User: What is the target, and where does the binder sit?

Advisor: The target is an anti-sigma factor antagonist from Actinomycetota. The site is mostly helical surface, with hydrophobic side chains bordered by arginines and neighboring loops. Every structure and binding effect here comes from computation, so each is a plausible estimate and none is a measurement.

User: Here is the target sequence: MTPRARRMGPSRTAARRWSHRARPSDDVGGEMLEIQVEQSDDYTVCRPVGELDAYTVNQFRETLASFAGVPRLVIDLSLVPFMDSAGLGALIGGIRRARENDGEVAVACNRPTLTRLLHTTGFDRIVEVTETLDGAIDAVQAAGSPRD

And here is the starting binder, an 86-residue minibinder: EDLLEEVLREEDIEVDPEDEEAFGDLMSGRKPKKKKISEKRLRKMIKNHLRVLFDDIIKNPEFKDFIINNVKVGEEIIKTYVKENQ

Folding the sequences together gives this model.
């Protein structure tokens, strides 16, 4: 992720970072969800690629569980064209776990259909949802002031 | 019997993959593309999907209002859909 409007920040933090991921074609052949992960000292980004449904969601759920202890978690849904109730449940569970560990969490979602689903389910009242990845990163950084 | 009690009932459930798109459409306020659904099937579909949605948060009081609100939305969806398709 390119650095972004943070005055001190790591312009390196963000955009160019792509990949800590399990590729379905590379890894286990077919039923694995690709998940791009970016971890820095300041925040962690989890970015699933593809549909989140009952057939793919276990990997997403496990990846989110592995980040339950990180202080600032961003879940980027910009590469998710569709999510069913299992996918949304896994997302909620990941947010719950992060908060149980006093973590800050935000969601980036730029797809109107998915944003509407998050809004109508009331999801955006329990977690901040932003249009861009940089917005979600700013949100978790603002909530966790560095001068604590 | 109200939907909240049905959603909270302890039982094994399976969600039909064909119903997932219809559920998402209904929760987003859109018309499902699927054929007409009876009230009984619609209620079961919504109940089962809400159970899956709540699985990780059902016992967490921080999410109590979220759960109640979504059950309430589900009840309104059932009422509206049945009236519009009668």
């Amino acid at each position: 992720m390119t650095p972004r409007a943070r005055r001190m920040g790591p312009s390196r933090t963000a955009a160019r970072r792509w990949s800590h991921r399990a590729r379905p074609s590379d890894d286990v052949g077919g039923e694995m969800l690709e998940i791009q992960v970016e971890q820095s000292d300041d925040y962690t980004v989890c970015r699933p690629v593809g549909e989140l449904d009952a057939y793919t969601v276990n990997q997403f759920r496990e990846t989110l569980a592995s980040f339950a202890g990180v202080p600032r978690l961003v879940i980027d849904l910009s590469l998710v064209p569709f999510m069913d109730s299992a996918g949304l449940g896994a997302l909620i569970g990941g947010i719950r776990r992060a908060r149980e560990n006093d973590g800050e969490v935000a969601v980036a979602c730029n797809r109107p259909t998915l944003t509407r689903l998050l809004h109508t389910t009331g999801f955006d009242r329990i977690v901040e949802v932003t249009e861009t990845l940089d917005g979600a990163i700013d949100a978790v950084q603002a909530a966790g002031s560095p001068r604590d | 019997e109200d939907l909240l009690e049905e959603v909270l009932r302890e039982e094994d459930i399976e969600v039909d993959p064909e119903d997932e798109e219809a559920f998402g459409d209904l929760m987003s306020g859109r018309k499902p593309k699927k054929k007409k659904i009876s009230e009984k099937r619609l209620r079961k579909m919504i109940k089962n999907h809400l159970r899956v949605l709540f699985d990780d948060i059902i016992k967490n009081p921080e999410f109590k209002d979220f759960i109640i609100n979504n059950v309430k939305v589900g009840e309104e969806i059932i009422k509206t859909y049945v009236k519009e398709n009668q």

With that as the template, what does I57->M do?

Advisor: The mutant is predicted to bind more weakly, so the template stays. In helix 3, the binder's I57 rests against the target's I92 and R96. With methionine, the complex cannot be placed reliably, leaving no new contacts to read. A compact, branched side chain may fit here better than a long, flexible one.

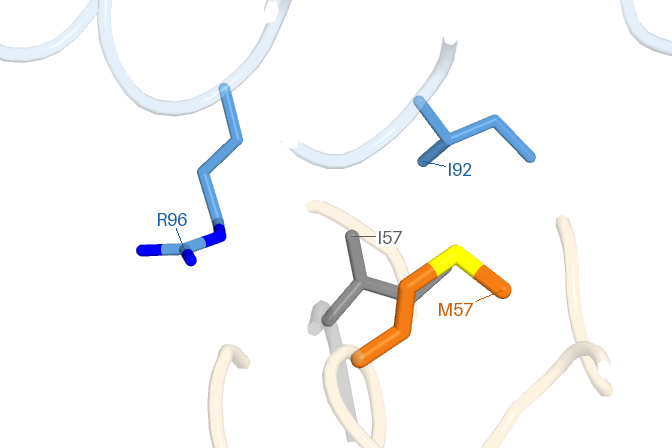
I57->M beside the target's I92 and R96, with the old side chain gray, the new one orange and target residues blue. These views use one predicted model apiece and draw its polar contacts as dashes; the discussion ignores those that don't recur across predictions.

User: What about L53->Y, in the same helix?

Advisor: Computed binding goes down, and leucine is kept. L53 meets the target's hydrophobic L88 and I92, while the tyrosine mutant has no dependable bound arrangement. The aromatic ring may need more room than this spot offers.

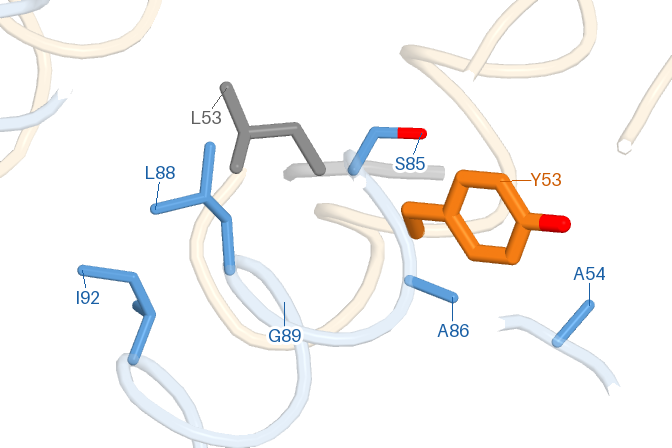
L53->Y with the target's S85, L88, G89 and I92.

User: And S28->G?

Advisor: The predicted effect is negative, so the edit is dropped. S28, in the binder's helix 2, touches the target's R116. With glycine, the binding position becomes uncertain. Removing the side chain could cost that contact and also loosen the helix.

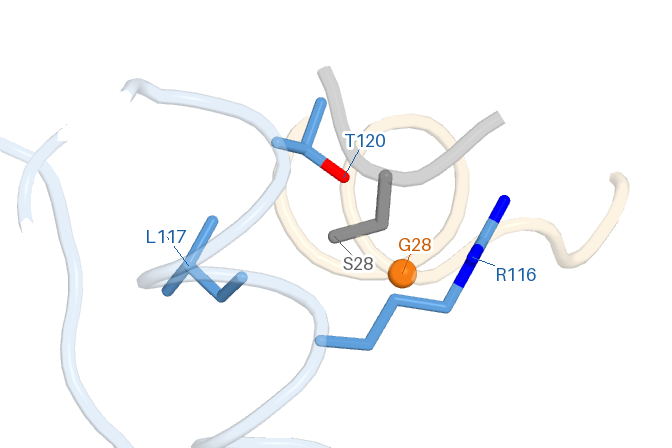
S28->G near the target's R116, L117 and T120.

User: How does I58->G fare?

Advisor: Predicted affinity is higher, and this mutant becomes the template. Neither residue at this loop position keeps a contact with the target, but other contacts shift. The binder's H49 gains a hydrogen bond to the target's S85, and its N69 gains one to the backbone of T121. The binder's D56 moves from G93 to G89, while L53 loses I92 and I57 loses R96. Glycine's backbone freedom may let the flanking helices settle differently.

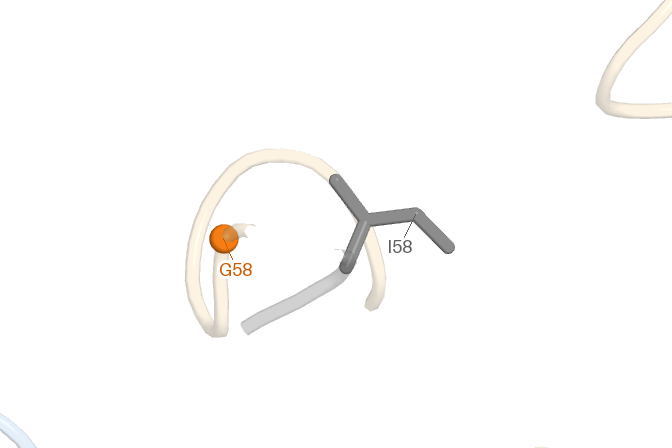
I58->G, with no target residue close enough to draw.

User: What happens with F66->M?

Advisor: Computed binding drops sharply, and phenylalanine stays. From helix 4, F66 lies against the target's I92, T121, G122, F123 and I126. The methionine mutant yields no trustworthy complex. Although it is also hydrophobic, methionine probably cannot cover this patch as a broad, rigid ring does.

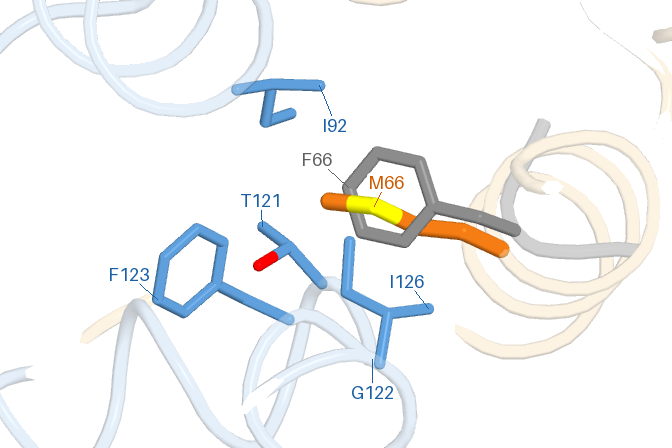
F66->M among the target's I92, T121, G122, F123 and I126.

User: And R30->Y?

Advisor: This is computed to be strongly unfavorable, and it is not carried forward. R30 sits in a binder loop with no lasting target contact in this template, yet with tyrosine the binder's placement becomes unreliable. The contacts do not explain the loss.

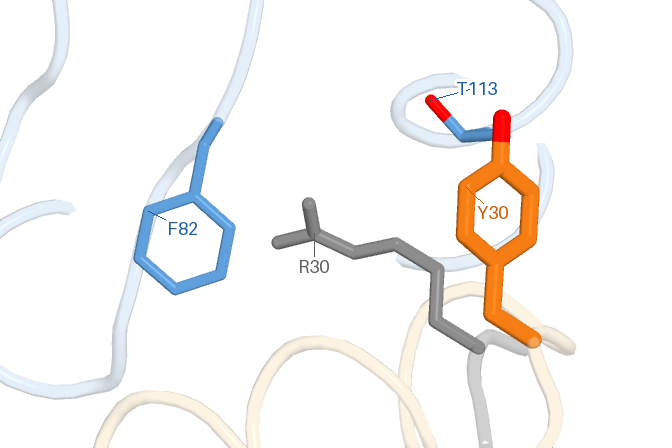
R30->Y near the target's F82 and T113.

User: What does M27->L do?

Advisor: The mutant is predicted to bind much more tightly and takes over as the template. In helix 2, M27 touches the target's L117 and T120. Leucine keeps L117, adds T121 and makes a backbone hydrogen bond to T120. Its shorter, branched side chain plausibly fits this surface more snugly, with less flexibility to give up on binding.

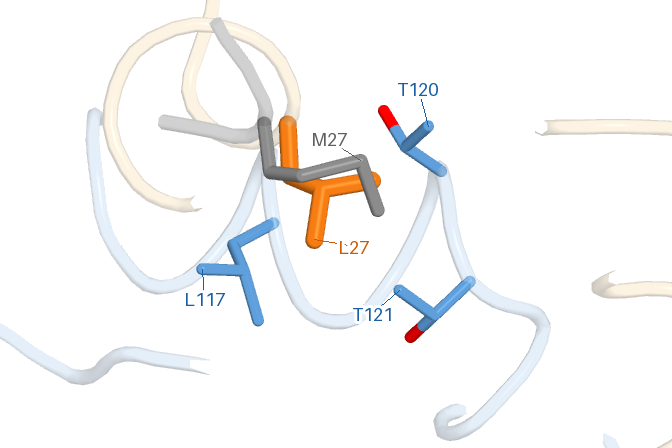
M27->L against the target's L117, T120 and T121.

User: How about S28->E next door?

Advisor: Predicted affinity is lower, so serine remains. In this template S28 touches the target's T113, whereas glutamate leans on L117. A charged group beside a hydrophobic side chain may be a poor match. Together with the glycine result, this suggests that a small polar side chain suits the position.

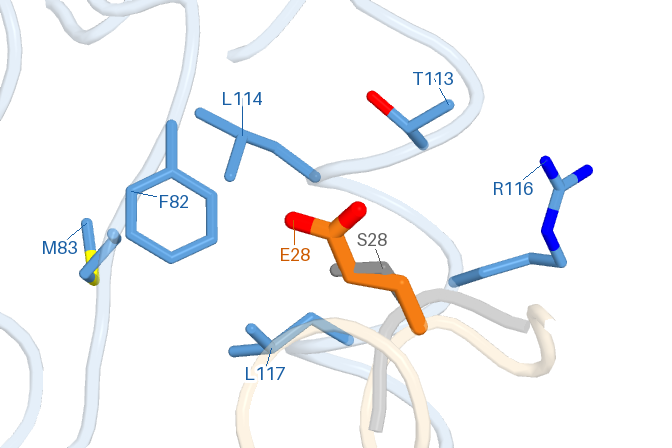
S28->E with the target's T113, R116 and L117.

User: And G24->P?

Advisor: The predicted effect is strongly negative, and the template is unchanged. G24, in helix 2, only grazes the target's F82, M83 and L117. With proline, no reliable complex emerges. Proline lacks the backbone hydrogen that a helix uses for bonding, and its ring may also crowd this close approach to the target.

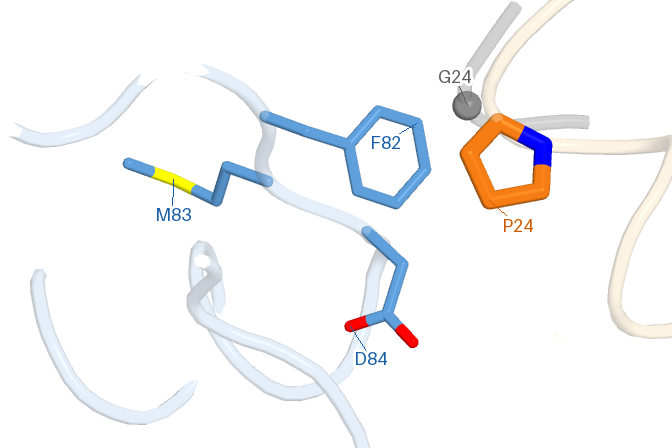
G24->P near the target's F82, M83 and D84.

User: What about E20->L?

Advisor: Computed binding goes up, making this the new template. E20, in helix 2, holds its negative charge near the target's negative D84. Leucine rests against D84 instead, and relief of that repulsion is a likely reason for the gain. The binder's P17, S28 and R30 also pick up contacts with the target's A54, L117 and F82, respectively, though L27 loses its backbone hydrogen bond to T120.

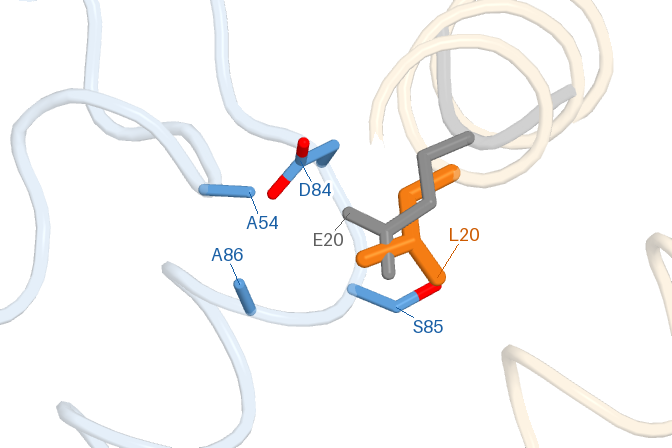
E20->L beside the target's A54, D84, S85 and A86.

User: What does K44->R do?

Advisor: Predicted affinity is essentially unchanged, so the template keeps lysine. Neither side chain at this helix 3 position holds a contact with the target, and the positive charge is preserved.

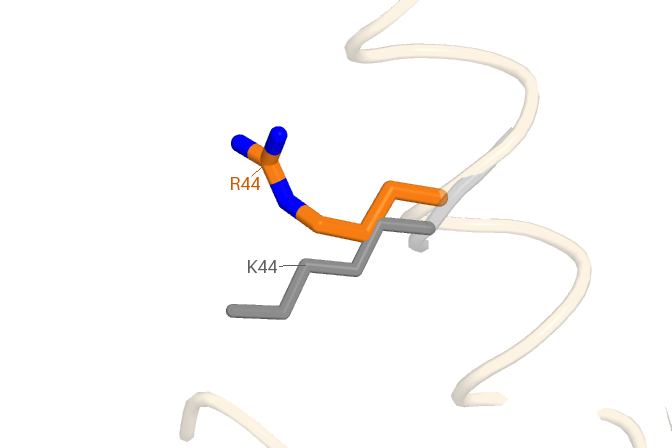
K44->R, with no target residue within drawing range.

User: And D19->N?

Advisor: The predicted effect is neutral, and the edit is left out. Position 19 in helix 2 makes no persistent target contact with either residue. Unlike the charge at position 20, this one has no evident partner to repel.

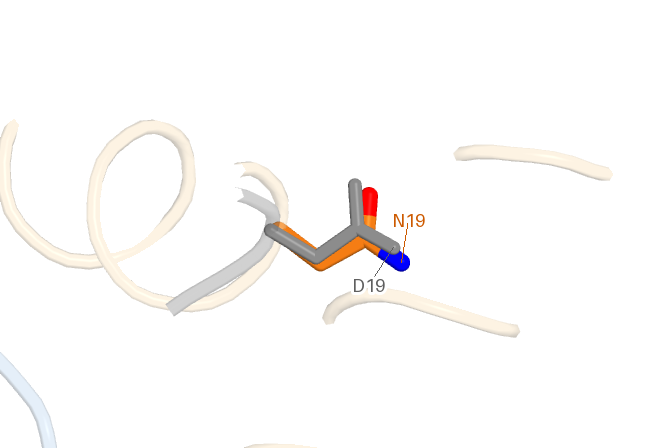
D19->N, with no target residue near enough to show.

User: How does K35->R fare?

Advisor: Computed binding holds about level, and the template stands. Neither residue at this loop position engages the target steadily. Elsewhere, the binder's V73 loses its contact with the target's T120, at no apparent cost.

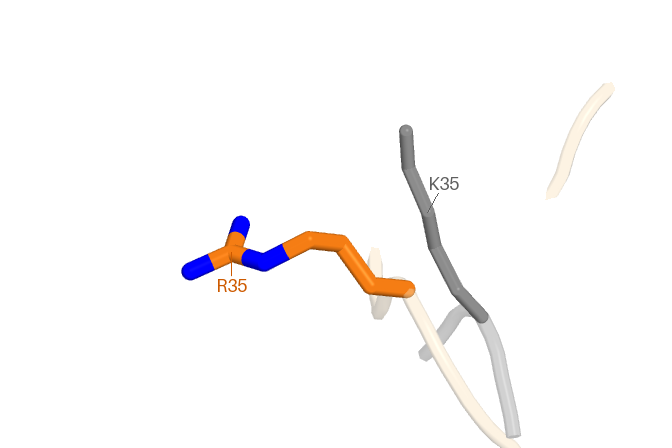
K35->R, with no target residue close enough to appear.

User: What happens with F63->D?

Advisor: The mutant is predicted to bind about as tightly as the template, which keeps F63. This loop phenylalanine touches the target's I92, R96 and I126. Aspartate retains only R96, now with a salt bridge. The binder's E62 also loses its salt bridge to R99, and P17 its contact with A54. The new charge pair may offset the lost packing, since this position lies where hydrophobic surface meets arginines.

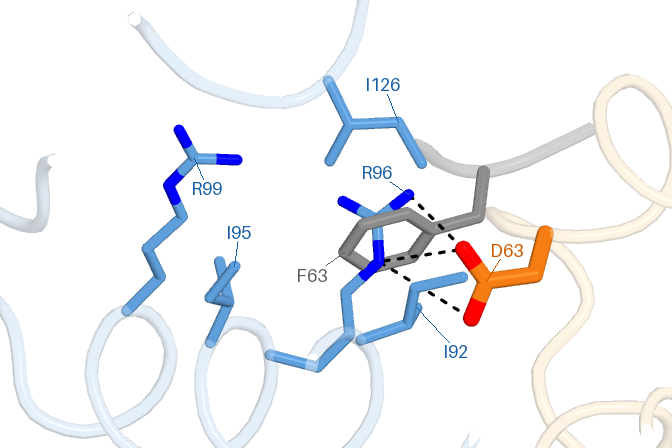
F63->D among the target's I92, R96, R99 and I126.

User: And L53->I?

Advisor: Predicted affinity hardly moves, so leucine stays. In this template L53 rests on the target's L88, while isoleucine only brushes S85, L88 and G89. The binder's I57 gains a backbone hydrogen bond to R96. An aliphatic side chain of the same size seems acceptable despite its lighter contact.

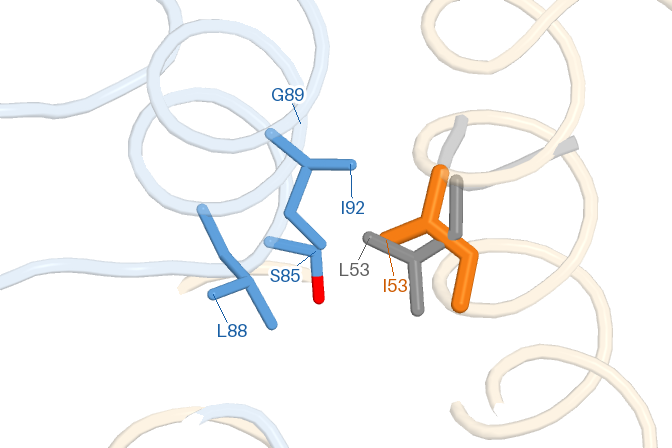
L53->I with the target's S85, L88, G89 and I92.

User: What about L53->W?

Advisor: The mutant is predicted to bind far more weakly and is set aside. Leucine's contact with the target's L88 gives way to a complex too uncertain to interpret. With tyrosine also unfavorable and isoleucine neutral, the likely limit is room for a bulky ring.

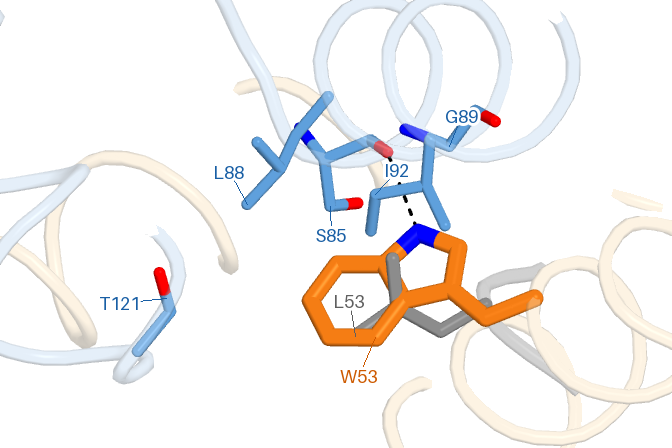
L53->W near the target's S85, L88, G89, I92 and T121.

User: And V52->L?

Advisor: Computed binding stays much the same, and valine is retained. Both residues touch the target's S85 and A86 from helix 3, so the extra carbon finds no new partner. The binder's L27 regains its backbone hydrogen bond to T120, while P17, S28 and R30 lose their contacts with A54, L117 and F82.

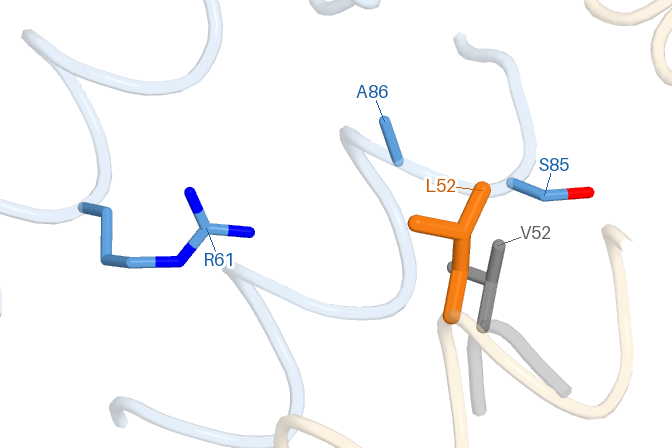
V52->L beside the target's R61, S85 and A86.

User: What does D25->P do?

Advisor: The predicted effect is negligible, so the template is unchanged. D25, in helix 2, skims the target's F82, and proline has no consistent contact. The binder's S28 trades packing against T113 and L117 for hydrogen bonds to T113's backbone and, through its own backbone, to R116. L27 regains its backbone hydrogen bond to T120, and R30 loses F82. These shifts may cancel. Proline's tolerance here, unlike at position 24, suggests that helix disruption alone does not explain the earlier result.

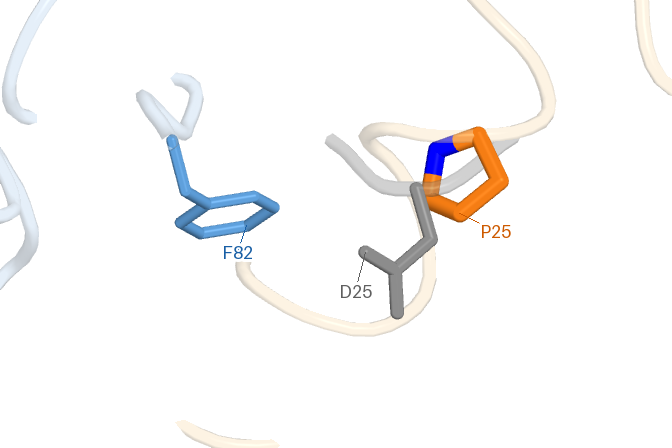
D25->P near the target's F82.

User: And D25->L?

Advisor: Predicted affinity is about the same, and aspartate stays. Leucine makes fuller contact with the target's F82, but the binder's R30 loses F82 and S28 loses L117. The new hydrophobic contact may simply replace others. As with proline, position 25 appears permissive.

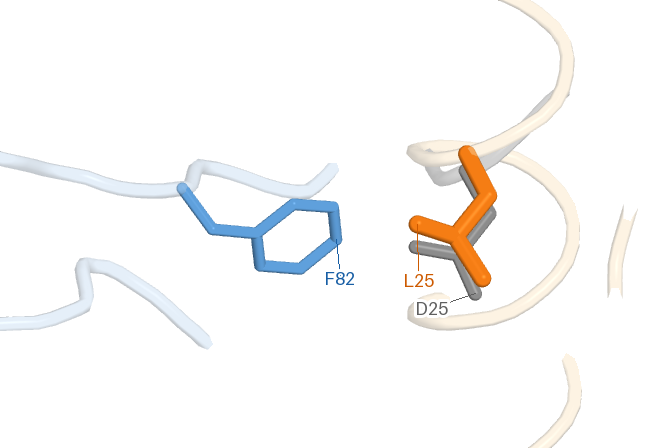
D25->L beside the target's F82.

User: Which design comes out best overall?

Advisor: The one carrying E20->L + M27->L + I58->G. It is predicted to bind much more tightly than the starting binder, and its interface is modelled with confidence.

Its sequence is: EDLLEEVLREEDIEVDPEDLEAFGDLLSGRKPKKKKISEKRLRKMIKNHLRVLFDDIGKNPEFKDFIINNVKVGEEIIKTYVKENQ

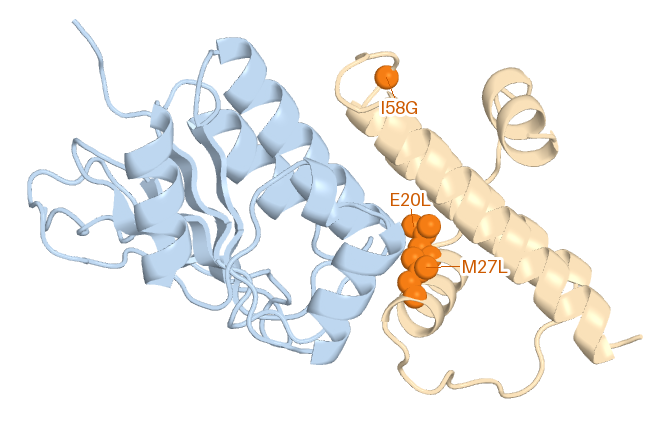
The whole final complex, with the target pale blue, the binder pale orange and the side chains that differ from the start as orange spheres.

User: So what does this target want from a binder?

Advisor: The predictions favor a closely fitted hydrophobic center. That means an aromatic ring at binder position 66, against the target's L88, I92, F123 and I126, and branched aliphatic side chains nearby: leucine or isoleucine at 53 by L88, isoleucine at 57 by I92, and leucine at 27 by L117. They also favor uncharged leucine at 20, facing D84, a small serine at 28, and glycine in the loop at 58.

Around that center, the modelled binder uses H49 to hydrogen bond with the target's S85, N69 and N70 to bond with the backbone around T121, and D56 and E62 to pair with R61 and R99. These side chains were not varied, so their individual worth is unknown. Position 63 accepts either phenylalanine or aspartate, and the edits at 19, 25, 35, 44 and 52 make little computed difference.

The predictions argue against a negative charge facing D84, bulky rings at 53, methionine at 27, 57 or 66, proline at 24, glycine or glutamate at 28, and tyrosine at 30.